The target is a HigA2-like helix-turn-helix domain-containing protein from Pseudomonas.

Target sequence: MTEQESYASVWDAICDSPGEATVMKLKSELLMVLQTRVKSCSGKEEAAAFLGITKPRLTELVQGKIDRFTLEQLVQLLVAAGLDVEIQVKPRLPEGH

Starting minibinder sequence: SNTAGMSPGELAARRKRLLAEIAAMKNFIKDSISKEDLKEIEKIEKKLEKDIDDPKNRQLFINWARKVIKSPALAQKLKKALKVIIKKLQ

Here is the predicted structure of the unmutated complex.
Amino acid sequence: MTEQESYASVWDAICDSPGEATVMKLKSELLMVLQTRVKSCSGKEEAAAFLGITKPRLTELVQGKIDRFTLEQLVQLLVAAGLDVEIQVKPRLPEGH
Amino acid sequence: SNTAGMSPGELAARRKRLLAEIAAMKNFIKDSISKEDLKEIEKIEKKLEKDIDDPKNRQLFINWARKVIKSPALAQKLKKALKVIIKKLQ
């Protein structure tokens, strides 16, 4: 078996399409920002109240259970956390550019 | 090289992203590896969280991943994901 493919991320290797990989990459980025915001709270009770979610839901977020969140839900949590979301779209370049 | 032009903030973001990929990979493979292998990666992950640039911590992950890749129970997609992380840590 030859290893001819080089993947830029875990998501490119796991996902069946560039679209799926892009969604997972975006979800991963948003989840990391939320996790950093949660770490600035003094405890789980404060963080859950701040985000408007239950403590079990907060545990899923902290543990990085990315499959338990939609992209829409992550955006809503970021706004609850007092963060603004800006999207940048650019052309995809062919490999080797 | 691209690394020569990166700001400290860009390098920190790349390190955080790599740690997130490792955590996600761990979550996807946890039911396909032994309890002993899972406990081992959890310890390695904590060391990488403290210092992912330490060659000793990187080699711990690489050795663990190469062992786990040999398992017939692990899906090919997940083996490919481990190889991505190995390449980034080398």

Every structure and binding effect described here is a computer prediction, not a measurement.

## Candidate 1

Q: What does A20K, in the binder's first helix, do to the starting design?

A: It ranks worse. Binder Ala20 rests against target Met32, and lysine keeps that contact while adding a hydrogen bond to target Gln35. The bond may not repay the cost of placing a charge beside a nonpolar surface. The starting design remains the parent, the best design so far, on which the next edit is made.

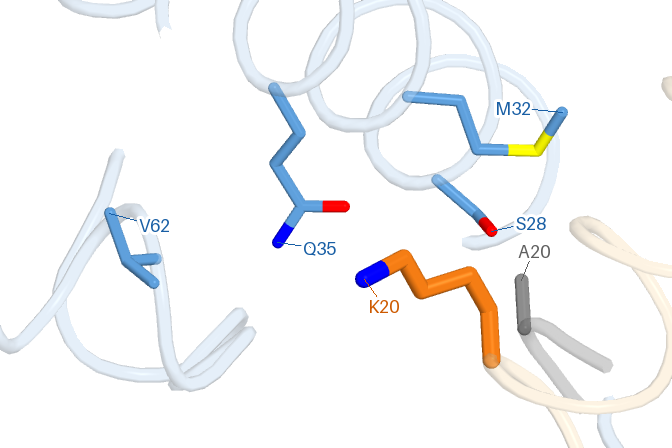
A20K is shown near target Ser28, Met32, Gln35 and Val62, with the old side chain gray, the new one orange and target residues blue. Throughout, dashed lines are the polar contacts of just the one model drawn; the text counts only contacts that most of the models share.

## Candidate 2

Q: How does V84F, in the binder's fourth helix, fare?

A: This edit is expected to hurt. Binder Val84 lies against target Tyr7, Ser9 and Val10, whereas phenylalanine trades Tyr7 for Ala8. Binder Lys16 also gains contact with target Met32. The ring may be too bulky to settle against this loop as valine does, and Val84 stays.

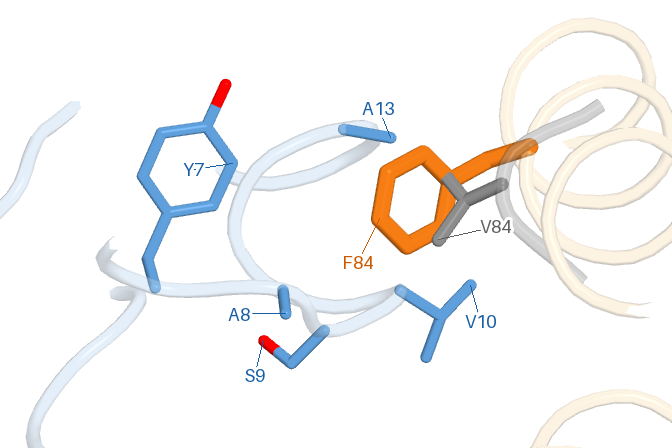
V84F is shown with target Tyr7, Ala8, Ser9, Val10 and Ala13.

## Candidate 3

Q: E42K reverses a charge in the binder's second helix. What follows?

A: The candidate ranks better. Neither side chain has a lasting contact with the target, and binder Glu21 loses its hydrogen bond to the backbone of target Val10, so the contacts do not explain the gain. E42K is carried forward in the new parent.

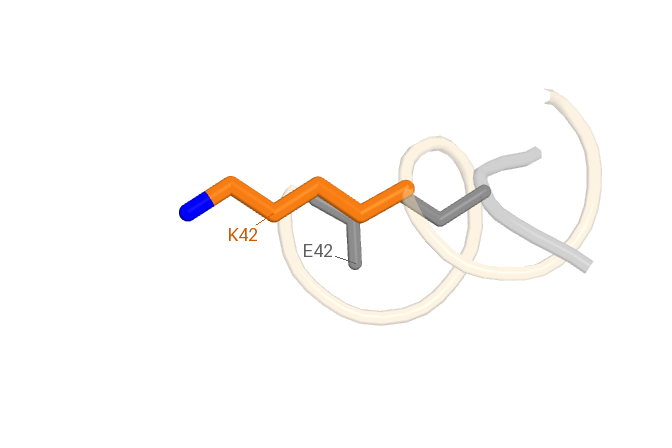
E42K is shown with no target residue close enough to draw.

## Candidate 4

Q: What is the effect of K88L in the binder's fourth helix?

A: It ranks below the parent and is dropped. Binder Lys88 donates a hydrogen bond to the backbone of target Ala8. Leucine only grazes that residue and has no side-chain donor, which probably accounts for the decline. Elsewhere in the binder, Glu21 regains its backbone bond, Lys87 meets target Ser6, and Phe28 loses touch with target Asp67.

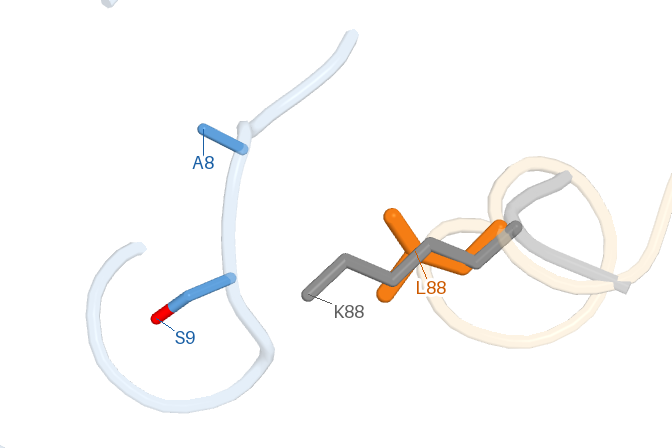
K88L appears beside target Ala8 and Ser9.

## Candidate 5

Q: How does K30A, in the binder's first helix, compare with the parent?

A: It is expected to help. Binder Lys30 sits near target Lys65 and Arg68, all positively charged. Alanine makes no persistent contact, so relief from repulsion is a likely reason. Nearby, binder Asn27 exchanges a hydrogen bond to target Asp67 for bonds to the backbone of target Gln63 and Gly64, and binder Phe28 reaches target Ile66. The parent now carries E42K and K30A.

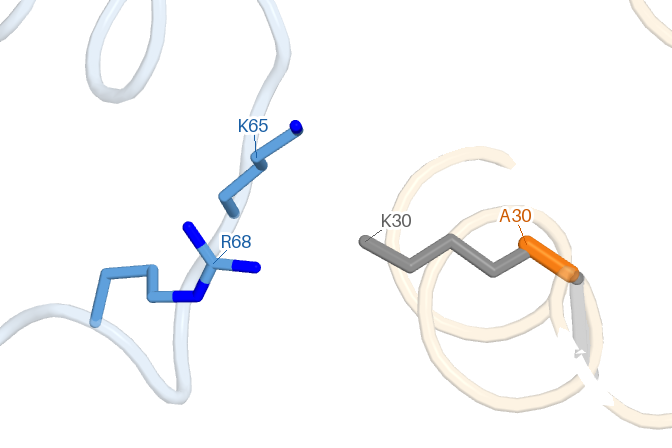
K30A is drawn with target Lys65 and Arg68.

## Candidate 6

Q: Where does E21H, in the binder's first helix, rank?

A: It ranks worse, so the parent stands. Binder Glu21 touches target Ser9 and Val10, while histidine keeps only Val10. Binder Ala81 shifts from target Val10 to Ile14, and binder Asn27 leaves target Lys65. A target helix begins around Val10, and exposed backbone NH groups at a helix start often favor an acidic neighbor, which may be what histidine fails to supply.

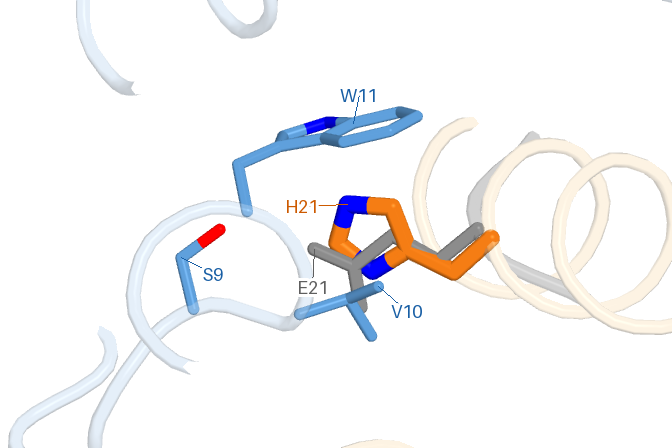
E21H is shown with target Ser9, Val10 and Trp11.

## Candidate 7

Q: What about E21D at the same position?

A: The ranking is essentially unchanged, and the parent keeps Glu21. Like histidine, aspartate retains target Val10 and loses Ser9, suggesting that the negative charge matters more than that lost contact. Binder Met25 and Leu78 pick up target Ile14 as binder Phe28 releases it, and binder Lys80 settles against target Tyr7.

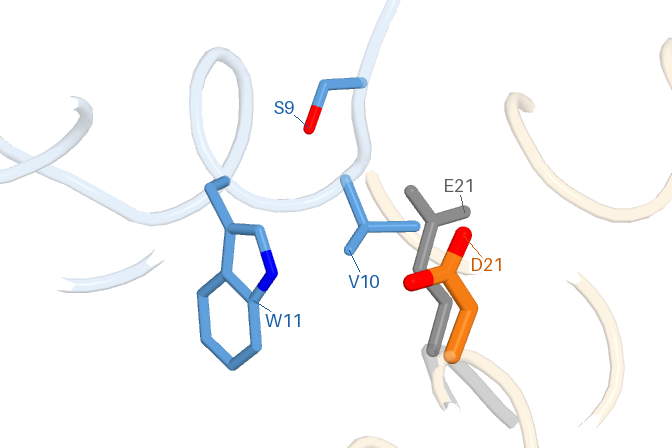
E21D appears with target Ser9, Val10 and Trp11.

## Candidate 8

Q: How does the binder respond to K88M?

A: It ranks far worse, and the edit is discarded. Methionine lies against target Ser9 but cannot make lysine's hydrogen bond to the backbone of target Ala8. Although binder Glu21 recovers its backbone bond, binder Met25, Asn27 and Phe28 lose target Val10, Lys65 and Ile66, respectively. This wider loosening may add to the penalty.

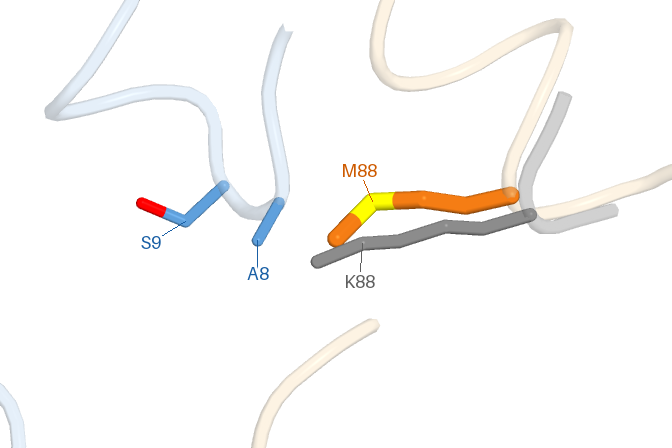
K88M is drawn beside target Ala8 and Ser9.

## Candidate 9

Q: V84L lengthens a binder side chain by one carbon. What is the result?

A: Leucine is expected to hurt. In this parent, Val84 fits against target Tyr7 and Ser9, whereas leucine only skims target Ala8, Ser9 and Val10. Binder Glu21 regains its backbone bond without rescuing the candidate. Together with V84F, this suggests that the loop suits a compact side chain, and valine remains.

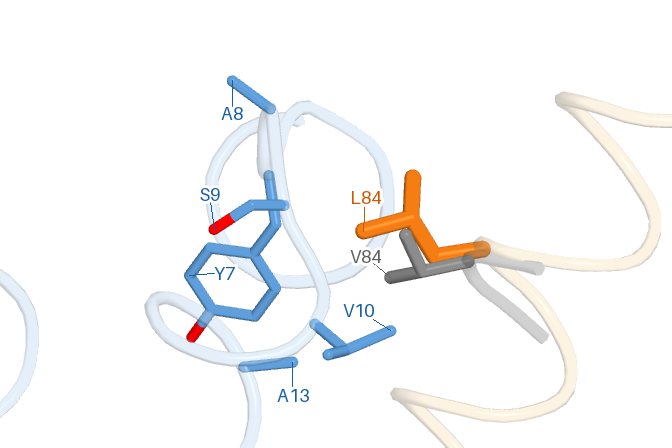
V84L appears with target Tyr7, Ala8, Ser9, Val10 and Ala13.

## Candidate 10

Q: What does K80M do in the binder's fourth helix?

A: It ranks about level with the parent and is not adopted. Lysine and methionine both make only glancing contact with target Tyr7 and Ala13. The position seems too peripheral for this loss of charge to matter.

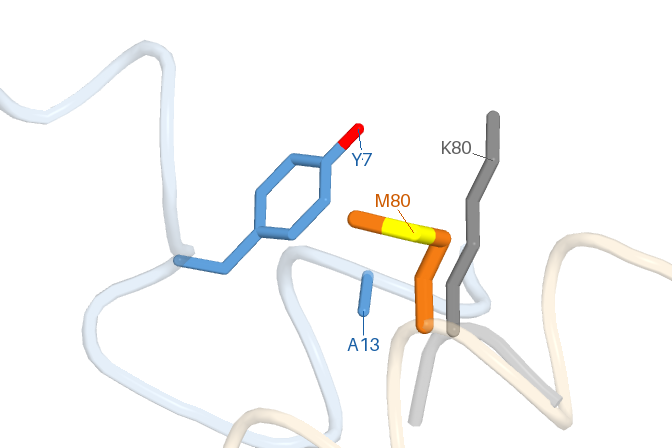
K80M is shown near target Tyr7 and Ala13.

## Candidate 11

Q: How does the binder fare with E21V?

A: It ranks far below the parent, which is retained. Binder Glu21 contacts target Ser9 and Val10, but the valine variant cannot be placed reliably on the target, so its contacts cannot be compared. Valine removes the acidic group and is also a poor helix former, and either could contribute.

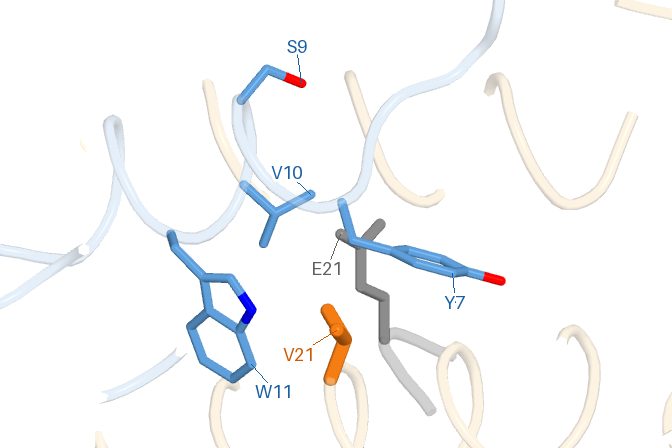
E21V is drawn with target Tyr7, Ser9, Val10 and Trp11.

## Candidate 12

Q: What happens with K77L in the binder's fourth helix?

A: The edit is expected to hurt badly and is left out. Both side chains lean on target Ile14. Binder Met25 loses target Val10, while binder Glu21 regains its bond to that residue's backbone. Binder Lys77 forms a salt bridge with target Asp16 in the starting design. That bridge is not evident in this parent, but leucine may still forfeit a longer-range attraction.

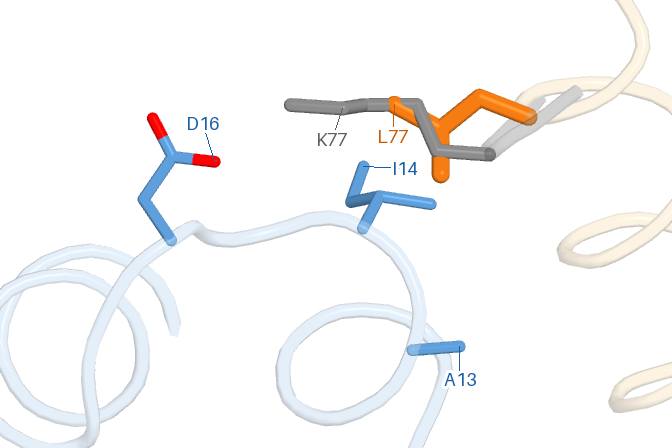
K77L is shown with target Ala13, Ile14 and Asp16.

## Candidate 13

Q: And how does K77M compare with the parent?

A: It ranks worse, so binder Lys77 stays. Methionine preserves the contact with target Ile14, and binder Glu21 recovers its backbone bond. Both neutral replacements keep the nonpolar contact yet fall behind, which points to a role for lysine's charge.

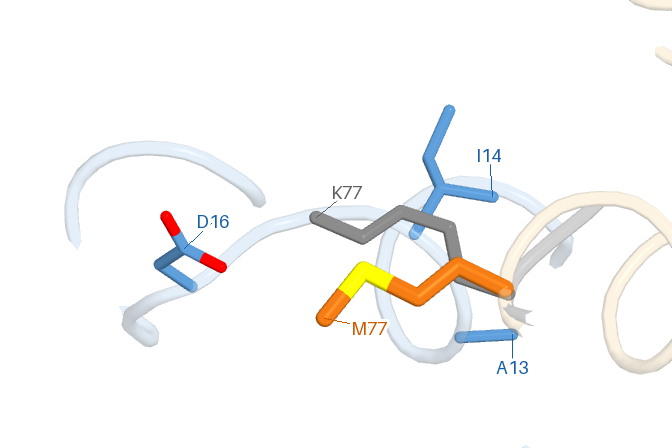
K77M appears beside target Ala13, Ile14 and Asp16.

## Candidate 14

Q: What is expected of K26M in the binder's first helix?

A: The candidate ranks far worse and is set aside. Binder Lys26 just brushes target Gln63, and methionine has no consistent target partner. Binder Glu21 regains its backbone bond, and binder Ala81 adds contact with target Ile14. These small changes do not explain so large a drop.

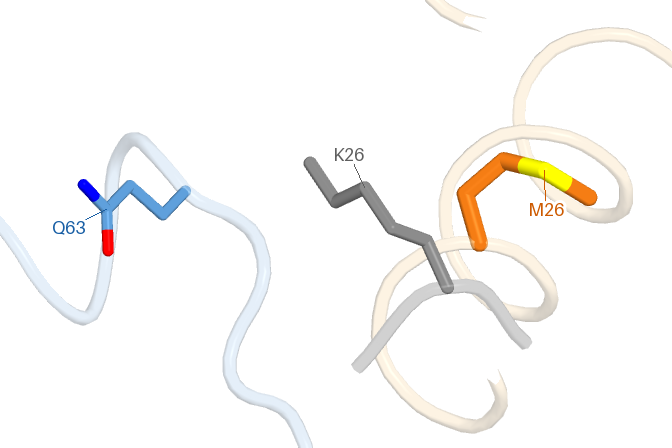
K26M is drawn near target Gln63.

## Candidate 15

Q: Where does K88Y place the binder?

A: It ranks worse, leaving the parent unchanged. The hydrogen bond from binder Lys88 to the backbone of target Ala8 disappears, and tyrosine finds no stable contact, though binder Glu21 again bonds to the backbone of target Val10. Tyrosine's hydroxyl can donate a hydrogen bond, but its rigid ring probably cannot position it as lysine's flexible chain positions its amine.

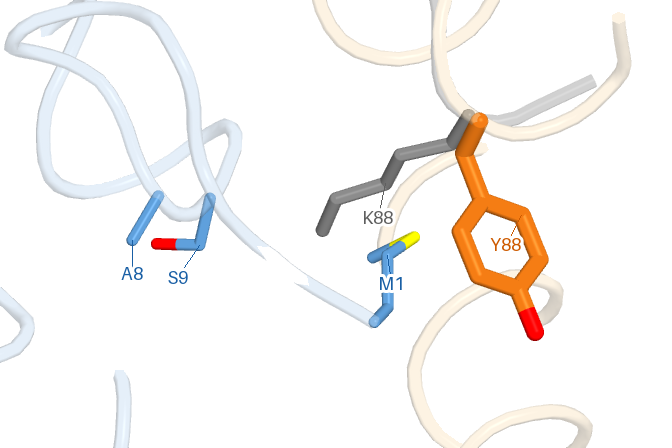
K88Y is shown with target Met1, Ala8 and Ser9.

## Candidate 16

Q: What comes of I85M in the binder's fourth helix?

A: It is expected to hurt and is not kept. Either side chain touches target Val10, but the surroundings shift. Binder Met25, Asn27 and Phe28 lose target Val10, Lys65 and Ile66, respectively, while binder Glu21 regains its backbone bond and binder Lys80 meets target Tyr7. Branched isoleucine may hold the interface in register better than flexible methionine.

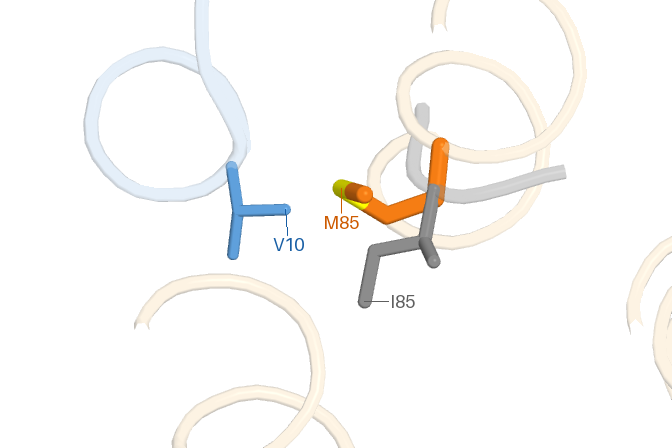
I85M appears beside target Val10.

## Candidate 17

Q: How does A20F, in the binder's first helix, rank?

A: It ranks better and becomes the parent. Binder Ala20 reaches only target Met32, while phenylalanine also contacts target Trp11, Ser28, Leu31, Gln35, Gly64 and Ile66. Binder Met25 gains target Trp11, and binder Asn27 loses target Lys65. The ring appears to fill a largely hydrophobic pocket that alanine leaves open. The contrast with A20K suggests that added bulk here needs to be nonpolar.

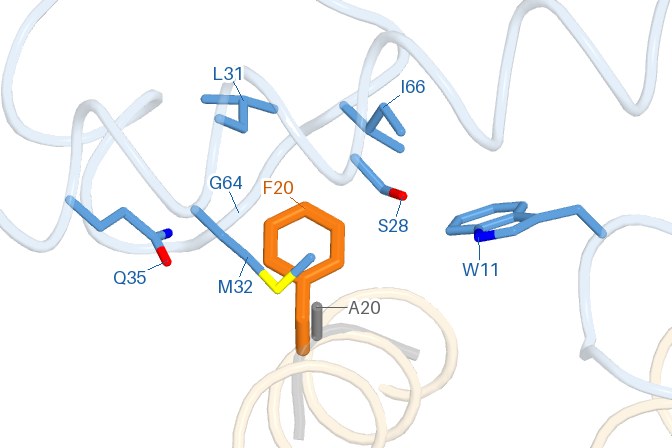
A20F is shown among target Trp11, Ser28, Leu31, Met32, Gln35, Gly64 and Ile66.

## The resulting design

The best design overall carries A20F, K30A and E42K. It ranks far better than the start, and its interface is predicted with confidence.

Final sequence: SNTAGMSPGELAARRKRLLFEIAAMKNFIADSISKEDLKEIKKIEKKLEKDIDDPKNRQLFINWARKVIKSPALAQKLKKALKVIIKKLQ

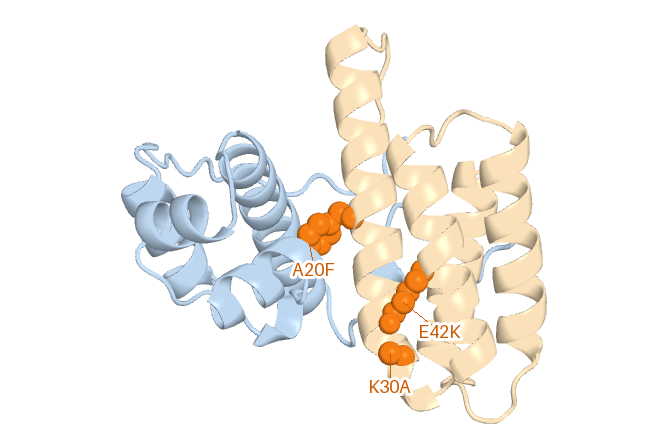
The whole final complex is shown with the target pale blue, the binder pale orange and the side chains from A20F, K30A and E42K as orange spheres.

## What this target wants from a binder

The predictions favor a nonpolar core supplied by the binder's first and fourth helices. An aromatic ring at binder position 20 suits the pocket around target Trp11, Leu31, Met32 and Ile66, and binder Ala24, Met25 and Phe28 further cover target Trp11. Around target Val10, the binder's branched Val84 and Ile85 are preferred to the longer or bulkier replacements tried.

Around that core, the predictions favor an acidic residue at binder position 21, Lys88 as the binder's donor to the backbone of target Ala8, and lysine at binder position 77. Binder Lys26 and Lys42 are also favored, for reasons the contacts leave unclear. In the final model, binder Lys16 hydrogen-bonds to target Thr36, binder Arg17 forms a salt bridge with target Glu29, and binder Asn27 bonds to the backbone of target Gln63 and Gly64, though no edit tests these directly.

The predictions disfavor lysine at binder position 20, beside the nonpolar pocket, and at position 30, near target Lys65 and Arg68. They also argue against adding hydrophobic side chains indiscriminately, since those tried at binder positions 21, 26, 77 and 88 are all expected to weaken binding.